Side chain choices in a minibinder against a stress-response A/B barrel protein

The binder covers a stretch of β-sheet and an adjoining loop on a stress-response A/B barrel domain-containing protein from Actinomycetes. This surface mixes phenylalanines and small residues with several arginines.

Target sequence: MIDHVIAFKAPDLDADEEKELFAKLAELQHVPGVREFSLGRNFGARSRGFDVCMRITFDTREDLDAYEAHPIHREVVAYNRQVTQEHICFDFESTV

The starting binder has 66 residues, forming a helix and three strands: SSEELSEEEVRRELEEARRAFEELKRQGKASDDVPVYLYFHGDYVYVFFIKKDGTITLVHARVEER

Predicted structure:
Amino acid sequence: MIDHVIAFKAPDLDADEEKELFAKLAELQHVPGVREFSLGRNFGARSRGFDVCMRITFDTREDLDAYEAHPIHREVVAYNRQVTQEHICFDFESTV
Amino acid sequence: SSEELSEEEVRRELEEARRAFEELKRQGKASDDVPVYLYFHGDYVYVFFIKKDGTITLVHARVEER
């Protein structure tokens, strides 16, 4: 199983804007090949200002690559980069 | 050097994540999304995902900006 985790900063969003962002990000769970999808707000104090974290799992690296090439992914990423900043991403093989 | 946390240090941060989440709930600030506790140490990030049943999944990785 492949874990795909993304964290980013959303410092200038009000509550309504944040709700819209979460609704947009949630569209990613419908991309073919996505197994688990988690999206949530950071409550940790030593987070270097990162506000949002998303975890997505796939059966294989090929499924992750297809996800990243999918039109829905491209649209959602473009939206996210317009309204958030300082995106970090890490992929790893996870134990299930 | 930027070394990973020891097992004892990870356990300590897990307990801090639990405590912080319980405080968040006491304040009525818990949301319907999956609570996440992000902790940066050197070149590594530790992410604690807190599920509704109270279990915590930890992932950690070396930070690389994309």

All structures and binding outcomes here come from computer prediction, and none from experiment. Each variant is built on and compared with the current lead, the best design so far. Mutations always refer to the binder.

1. What does L38M + Y39L do to the first strand? Binder Leu38 rests against target Asn42, Ser47, Phe50 and Cys53, while Tyr39 hydrogen-bonds to target Arg46. The variant scores above the start and becomes the current lead. Met38 reaches target Ala7, and Leu39 still touches Arg46, whose hydrogen bond passes to binder Tyr37. Flexible methionine may fit better, but either mutation could be responsible.

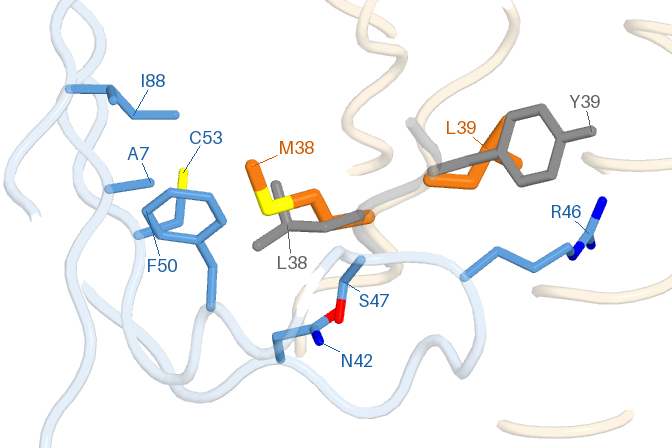
L38M + Y39L near target Ala7, Arg46 and Phe50, with old side chains gray, new ones orange and target residues blue. The close-ups each come from a single predicted structure, whose polar contacts are dashed; the text counts only contacts that most of the models share.

2. How does M38K fare, given that Met38 contacts target Ala7, Ser47 and Phe50? The calculation strongly disfavors it, so methionine stays. No reliable bound arrangement emerges, probably because lysine brings a charge into a largely nonpolar site.

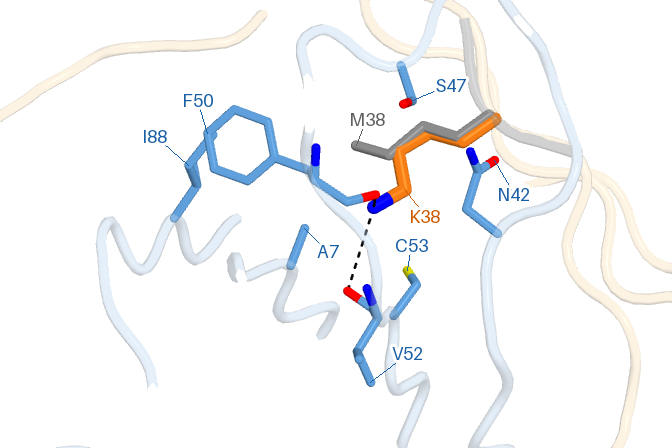
M38K beside target Ala7, Ser47 and Phe50.

3. What follows from V34F, where Val34 shares a backbone hydrogen bond with target Leu39? The variant scores about level with the current lead and is not kept. Phe34 only grazes target Leu39, Gly40 and Arg41, so the ring seems to find little to hold.

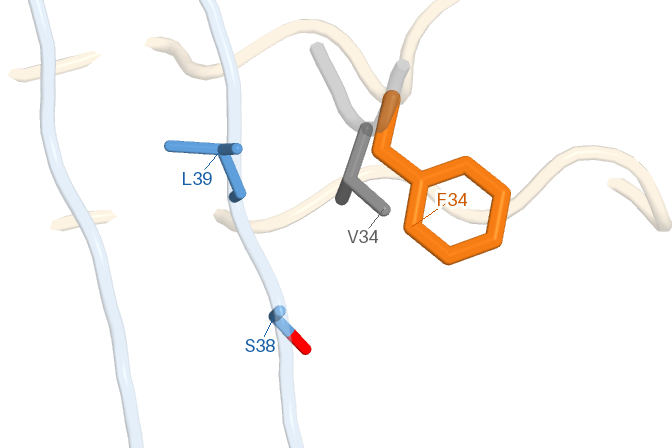
V34F beside target Ser38 and Leu39.

4. What happens with F40Q + A61F? Phe40 lies against target Ser47, Arg48 and Phe50, and Ala61, on the third strand, against target Phe90 and Phe92. The predicted effect is strongly negative, and both are dropped. The binder can no longer be placed with confidence. Losing one ring, crowding in another, or both could explain this.

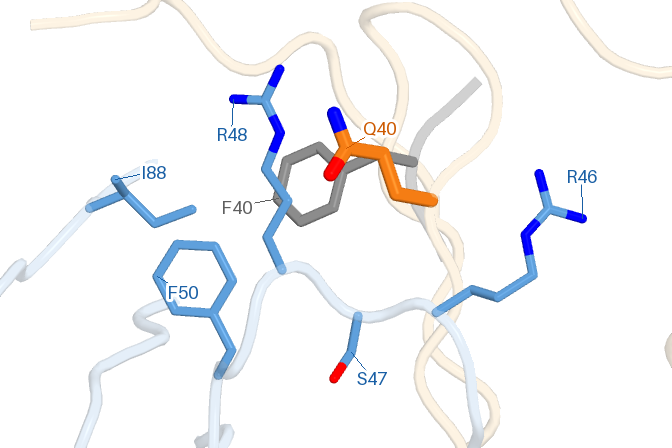
F40Q beside target Ser47, Arg48 and Phe50.

5. Does the extra bulk of A17V + V45I matter? Ala17 in the helix just brushes target Phe43, and Val45 on the second strand touches target Phe90. The pair is favored by the calculation and joins the current lead. Both keep their partners, while binder Met38 trades target Ala7 and Ser47 for Asn42 and Asp51. Isoleucine may cover Phe90 more fully, though its contribution is not isolated.

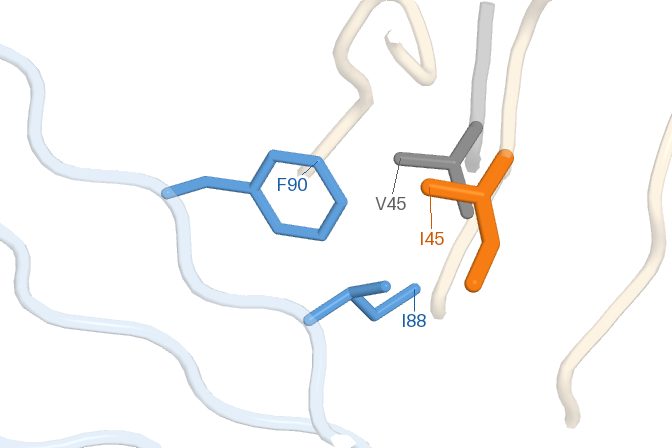
V45I beside target Ile88 and Phe90.

6. What about two glutamines, L39Q + F49Q? Leu39 touches target Arg46, and Phe49 on the second strand covers target Ser38, Cys53 and Arg55. This variant scores far below the current lead, which stands. Gln39 still meets Arg46, and Gln49 hydrogen-bonds to Ser38 and Arg55. Those bonds may be poor compensation for the ring's packing, although binder Tyr37 also loses its bond to Arg46.

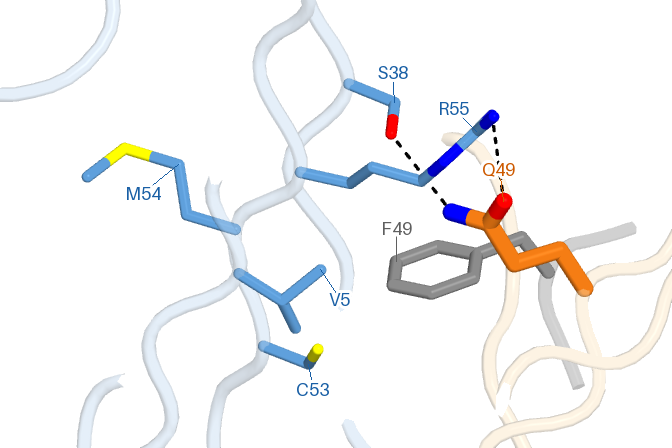
F49Q beside target Ser38, Cys53 and Arg55.

7. How does the first strand respond to P35S, where Pro35 leans on target Phe43? The predicted effect is large and positive, making this the current lead. Ser35 keeps that contact, and binder Val59 and Ala61 gain target Arg55 and Phe92 respectively, though the backbone bond to target Leu39 disappears. Proline restricts the backbone and lacks an amide hydrogen, so removing it plausibly lets the sheet settle better.

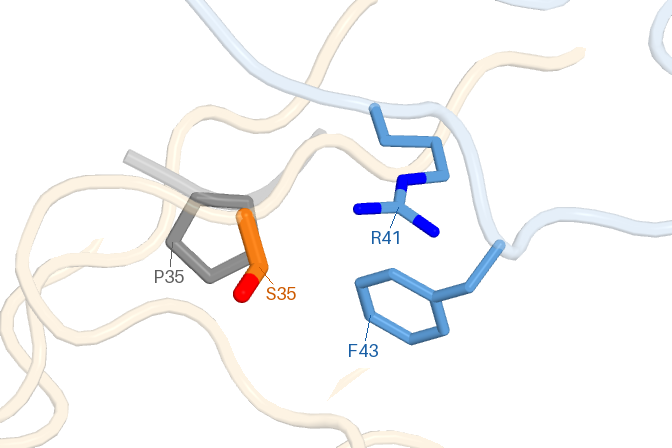
P35S beside target Arg41 and Phe43.

8. What comes of V34T + L39Y? Val34 now only skims target Leu39, Gly40 and Arg41, while binder Leu39 lies along target Arg46. The prediction hardly moves, and neither is adopted. Thr34 stays peripheral and Tyr39 touches Arg46, suggesting some freedom at both positions.

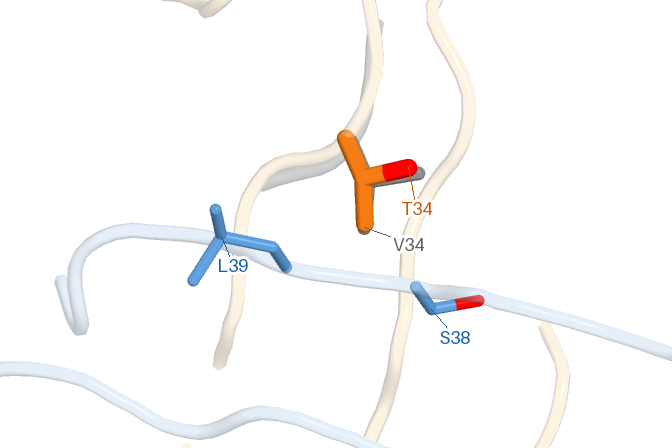
V34T beside target Ser38 and Leu39.

9. Where does M38I + F40Q rank? Met38 contacts target Ala7, Asn42, Ser47, Phe50 and Cys53, and Phe40 contacts target Ser47, Arg48 and Phe50. By the model, the variant is less likely to bind, and it is set aside. Ile38 misses Ala7 and Cys53, while Gln40 hydrogen-bonds to Arg48 but leaves Ser47 and Phe50. Thinner packing at either position could be the cost.

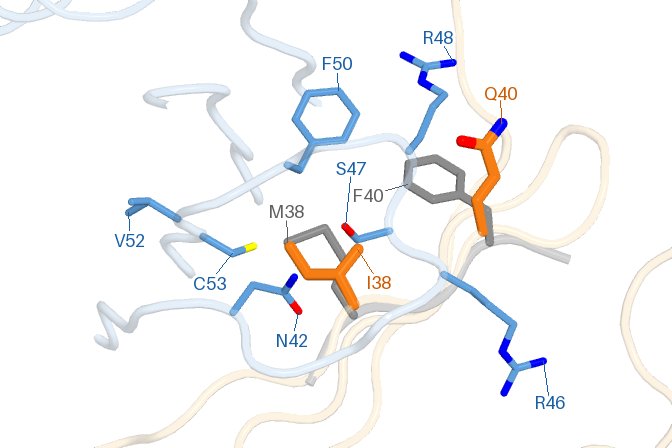
M38I + F40Q beside target Ser47, Arg48, Phe50 and Cys53.

10. What is the effect of L24F + F49R? Leu24 in the helix touches target Phe43, and Phe49 spans target Ser38, Cys53 and Arg55. The pair is heavily disfavored by the calculation and discarded. Phe24 retains its partner, but Arg49 loses Ser38 and Cys53 and sits close to Arg55. Repulsion between the positive charges probably contributes.

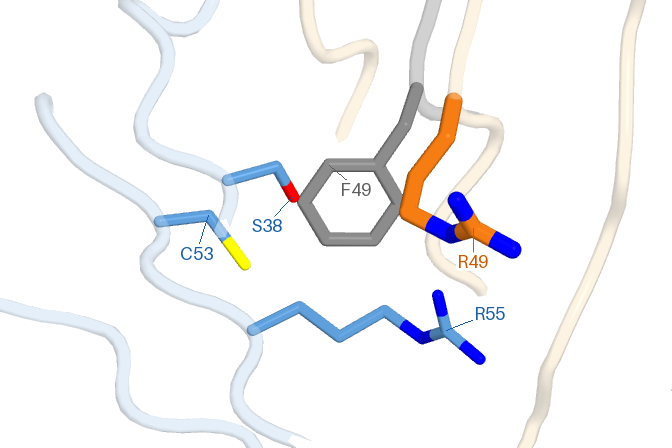
F49R beside target Ser38, Cys53 and Arg55.

11. What if both rings become amides, in F40Q + F49Q? Phe40 sits on the target loop at Ser47, Arg48 and Phe50, and Phe49 on the target sheet at Ser38, Cys53 and Arg55. The result scores far below the current lead, so the rings remain. Gln40 gives up Ser47 and Phe50, and Gln49 gives up Cys53 while hydrogen-bonding to Ser38. Reduced nonpolar contact is the likely cause.

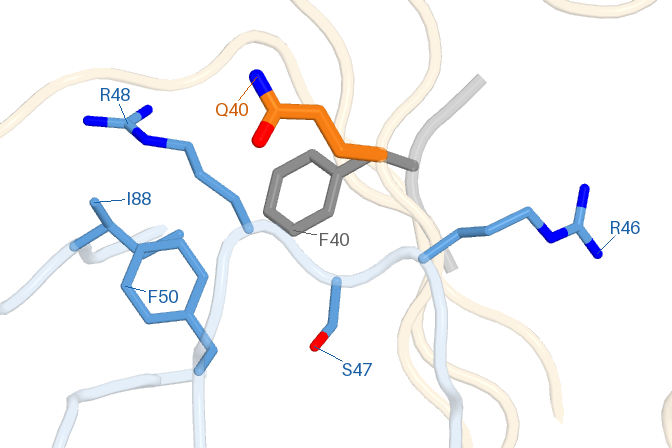
F40Q beside target Arg46, Arg48 and Phe50.

12. How do the aliphatic replacements S35I + F40L compare? Ser35 touches target Phe43, and Phe40 meets target Ser47, Arg48 and Phe50. The predicted effect is sharply negative, and neither is kept. The same contacts persist, so they do not explain the result. Leucine may fill the ring's space poorly, or isoleucine may be too bulky.

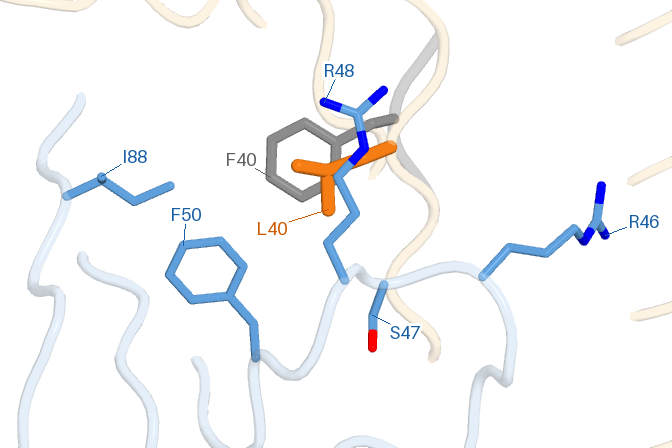
F40L beside target Ser47, Arg48 and Phe50.

13. What does A20Y + F40T bring? Ala20 faces target Phe43 from the helix, while Phe40 covers the target loop around Phe50. The model makes this variant much less likely to bind, leaving the current lead in place. Tyr20 still touches Phe43, and Thr40 hydrogen-bonds to the backbone of target Arg46 but misses Phe50. Binder Val36 also loses its backbone bond to target Arg41, so crowding by tyrosine may add to the missing ring.

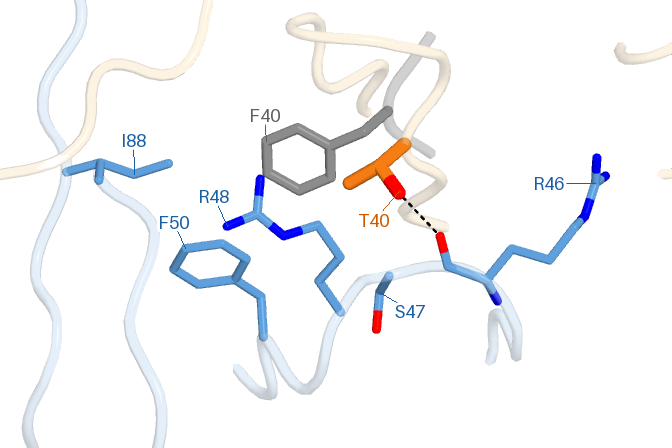
F40T beside target Arg46, Ser47 and Phe50.

14. How is Y37I + R62W received? Tyr37 lies over target Phe43 and Gly44, whereas Arg62 on the third strand scarcely reaches target Phe90. The calculation strongly disfavors the pair, and it goes no further. Both new residues keep the old partners, leaving the cause unclear. Branched isoleucine might cover the loop less well than a flat ring, but tryptophan could also be responsible.

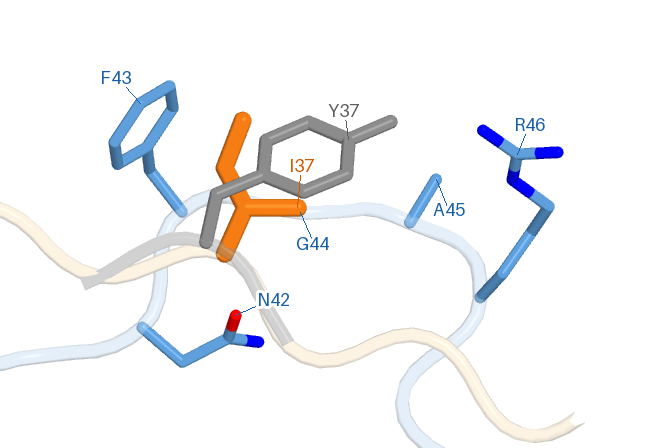
Y37I beside target Phe43 and Gly44.

15. Does L24V alter things where Leu24 meets target Phe43? It scores below the current lead, so leucine is retained. Val24 still touches Phe43, but its shorter reach or lower helix propensity may count against it.

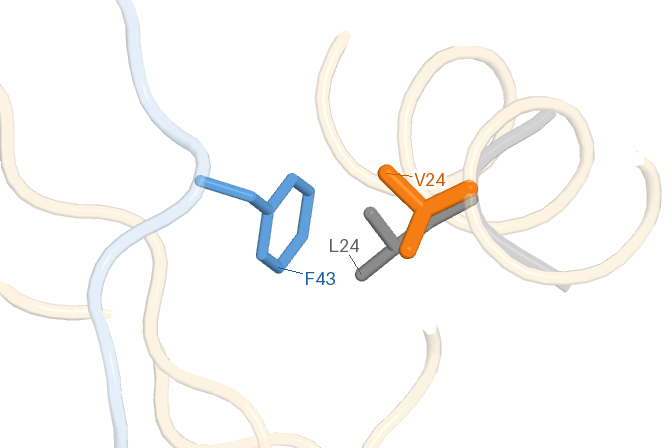
L24V beside target Phe43.

16. What results from S35M + F49E? Ser35 adjoins target Phe43, and Phe49 rests on target Ser38, Cys53 and Arg55. The predicted effect is large and negative, and both are dropped. Met35 keeps Phe43, while Glu49 forms a salt bridge with Arg55 and a hydrogen bond with Ser38 but leaves Cys53. Even a complementary charge may not replace the ring, though methionine's share is unknown.

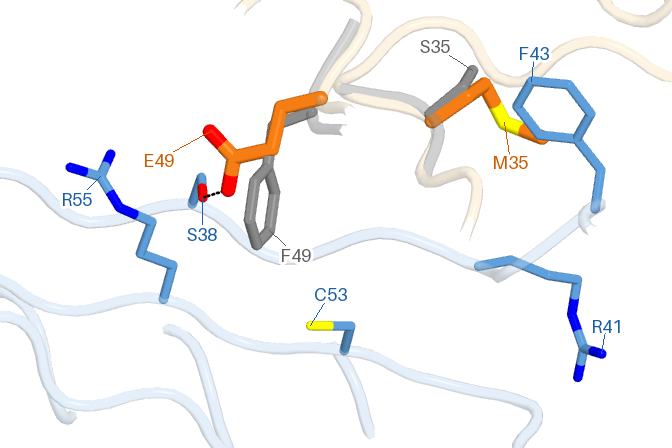
S35M + F49E beside target Ser38, Phe43, Cys53 and Arg55.

17. How does V36H play out? Val36 nestles against target Gly40, Asn42 and Cys53, and its backbone pairs with target Arg41 and Phe43. Binding is less likely by the model, so valine stays. His36 hydrogen-bonds to target Ser38 but loses the backbone bond to Arg41, suggesting that the larger side chain disturbs strand pairing.

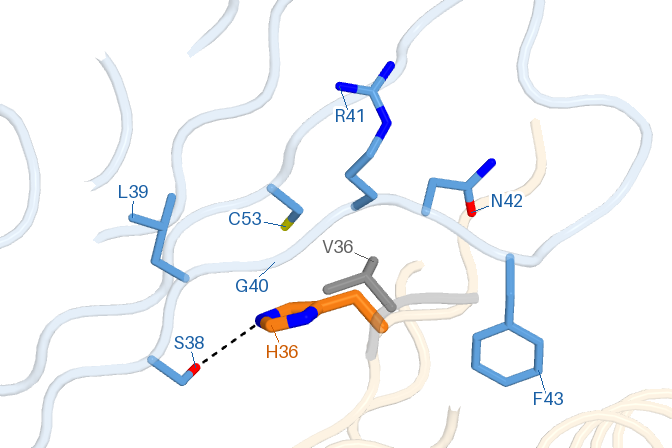
V36H beside target Ser38, Gly40, Arg41 and Cys53.

18. What does removing a hydroxyl with Y37F do, where Tyr37 covers target Phe43 and Gly44? The calculation rates the two about equally, and tyrosine is kept. Phe37 makes the same contacts, so the hydroxyl appears dispensable.

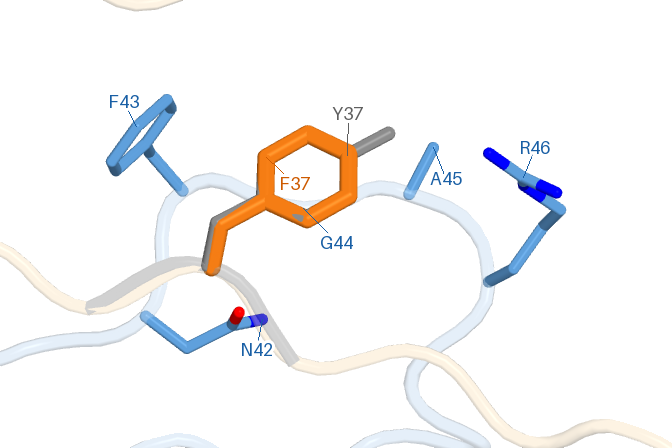
Y37F beside target Phe43 and Gly44.

19. Where does V36E + V63Y land? Val36 sits against target Gly40, Asn42 and Cys53, and Val63, just past the third strand, touches target Phe90. The variant scores far below the current lead and is not adopted. Glu36 hydrogen-bonds to the backbone of Gly40 and Cys53 but no longer pairs with target Arg41, while Tyr63 shifts to target Ile88. Burying a charge beside the paired strands is one plausible penalty.

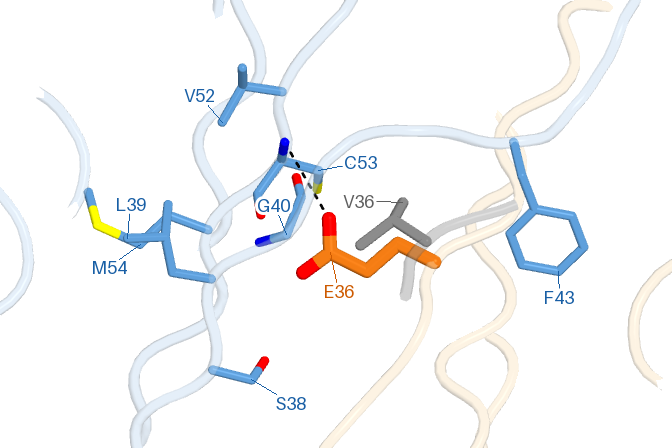
V36E beside target Gly40, Phe43 and Cys53.

The best design overall is variant 7, which carries A17V + P35S + L38M + Y39L + V45I. It scores far above the start, with a confidently predicted interface.

Its sequence: SSEELSEEEVRRELEEVRRAFEELKRQGKASDDVSVYMLFHGDYIYVFFIKKDGTITLVHARVEER

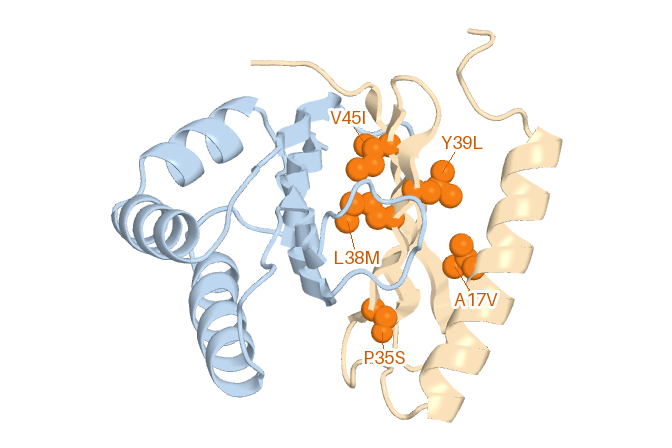
The final complex, with the target pale blue, the binder pale orange and side chains that differ from the start as orange spheres.

The predictions favor a binder whose first strand hydrogen-bonds through its backbone to target Arg41, Phe43 and Arg46. Along that strand they prefer serine over proline at 35, a compact valine at 36 and methionine at 38. Phenylalanine is preferred at binder position 40, against target Phe50, and at 49, across target Cys53 and Arg55. Every variant lacking either ring scores lower, though each carries a second mutation.

Target Phe43 is best enclosed by binder Ala20, Phe21, Leu24 and Ile50, probably with an aromatic ring at 37. Binder Ile45, Val59, Ala61 and Val63 give nonpolar cover to target Phe90 and Phe92, while binder positions 34 and 39 appear more tolerant. The calculations argue against charges at binder positions 36, 38 and 49, against shortening Leu24, and against trading close nonpolar packing for side chain hydrogen bonds or a salt bridge.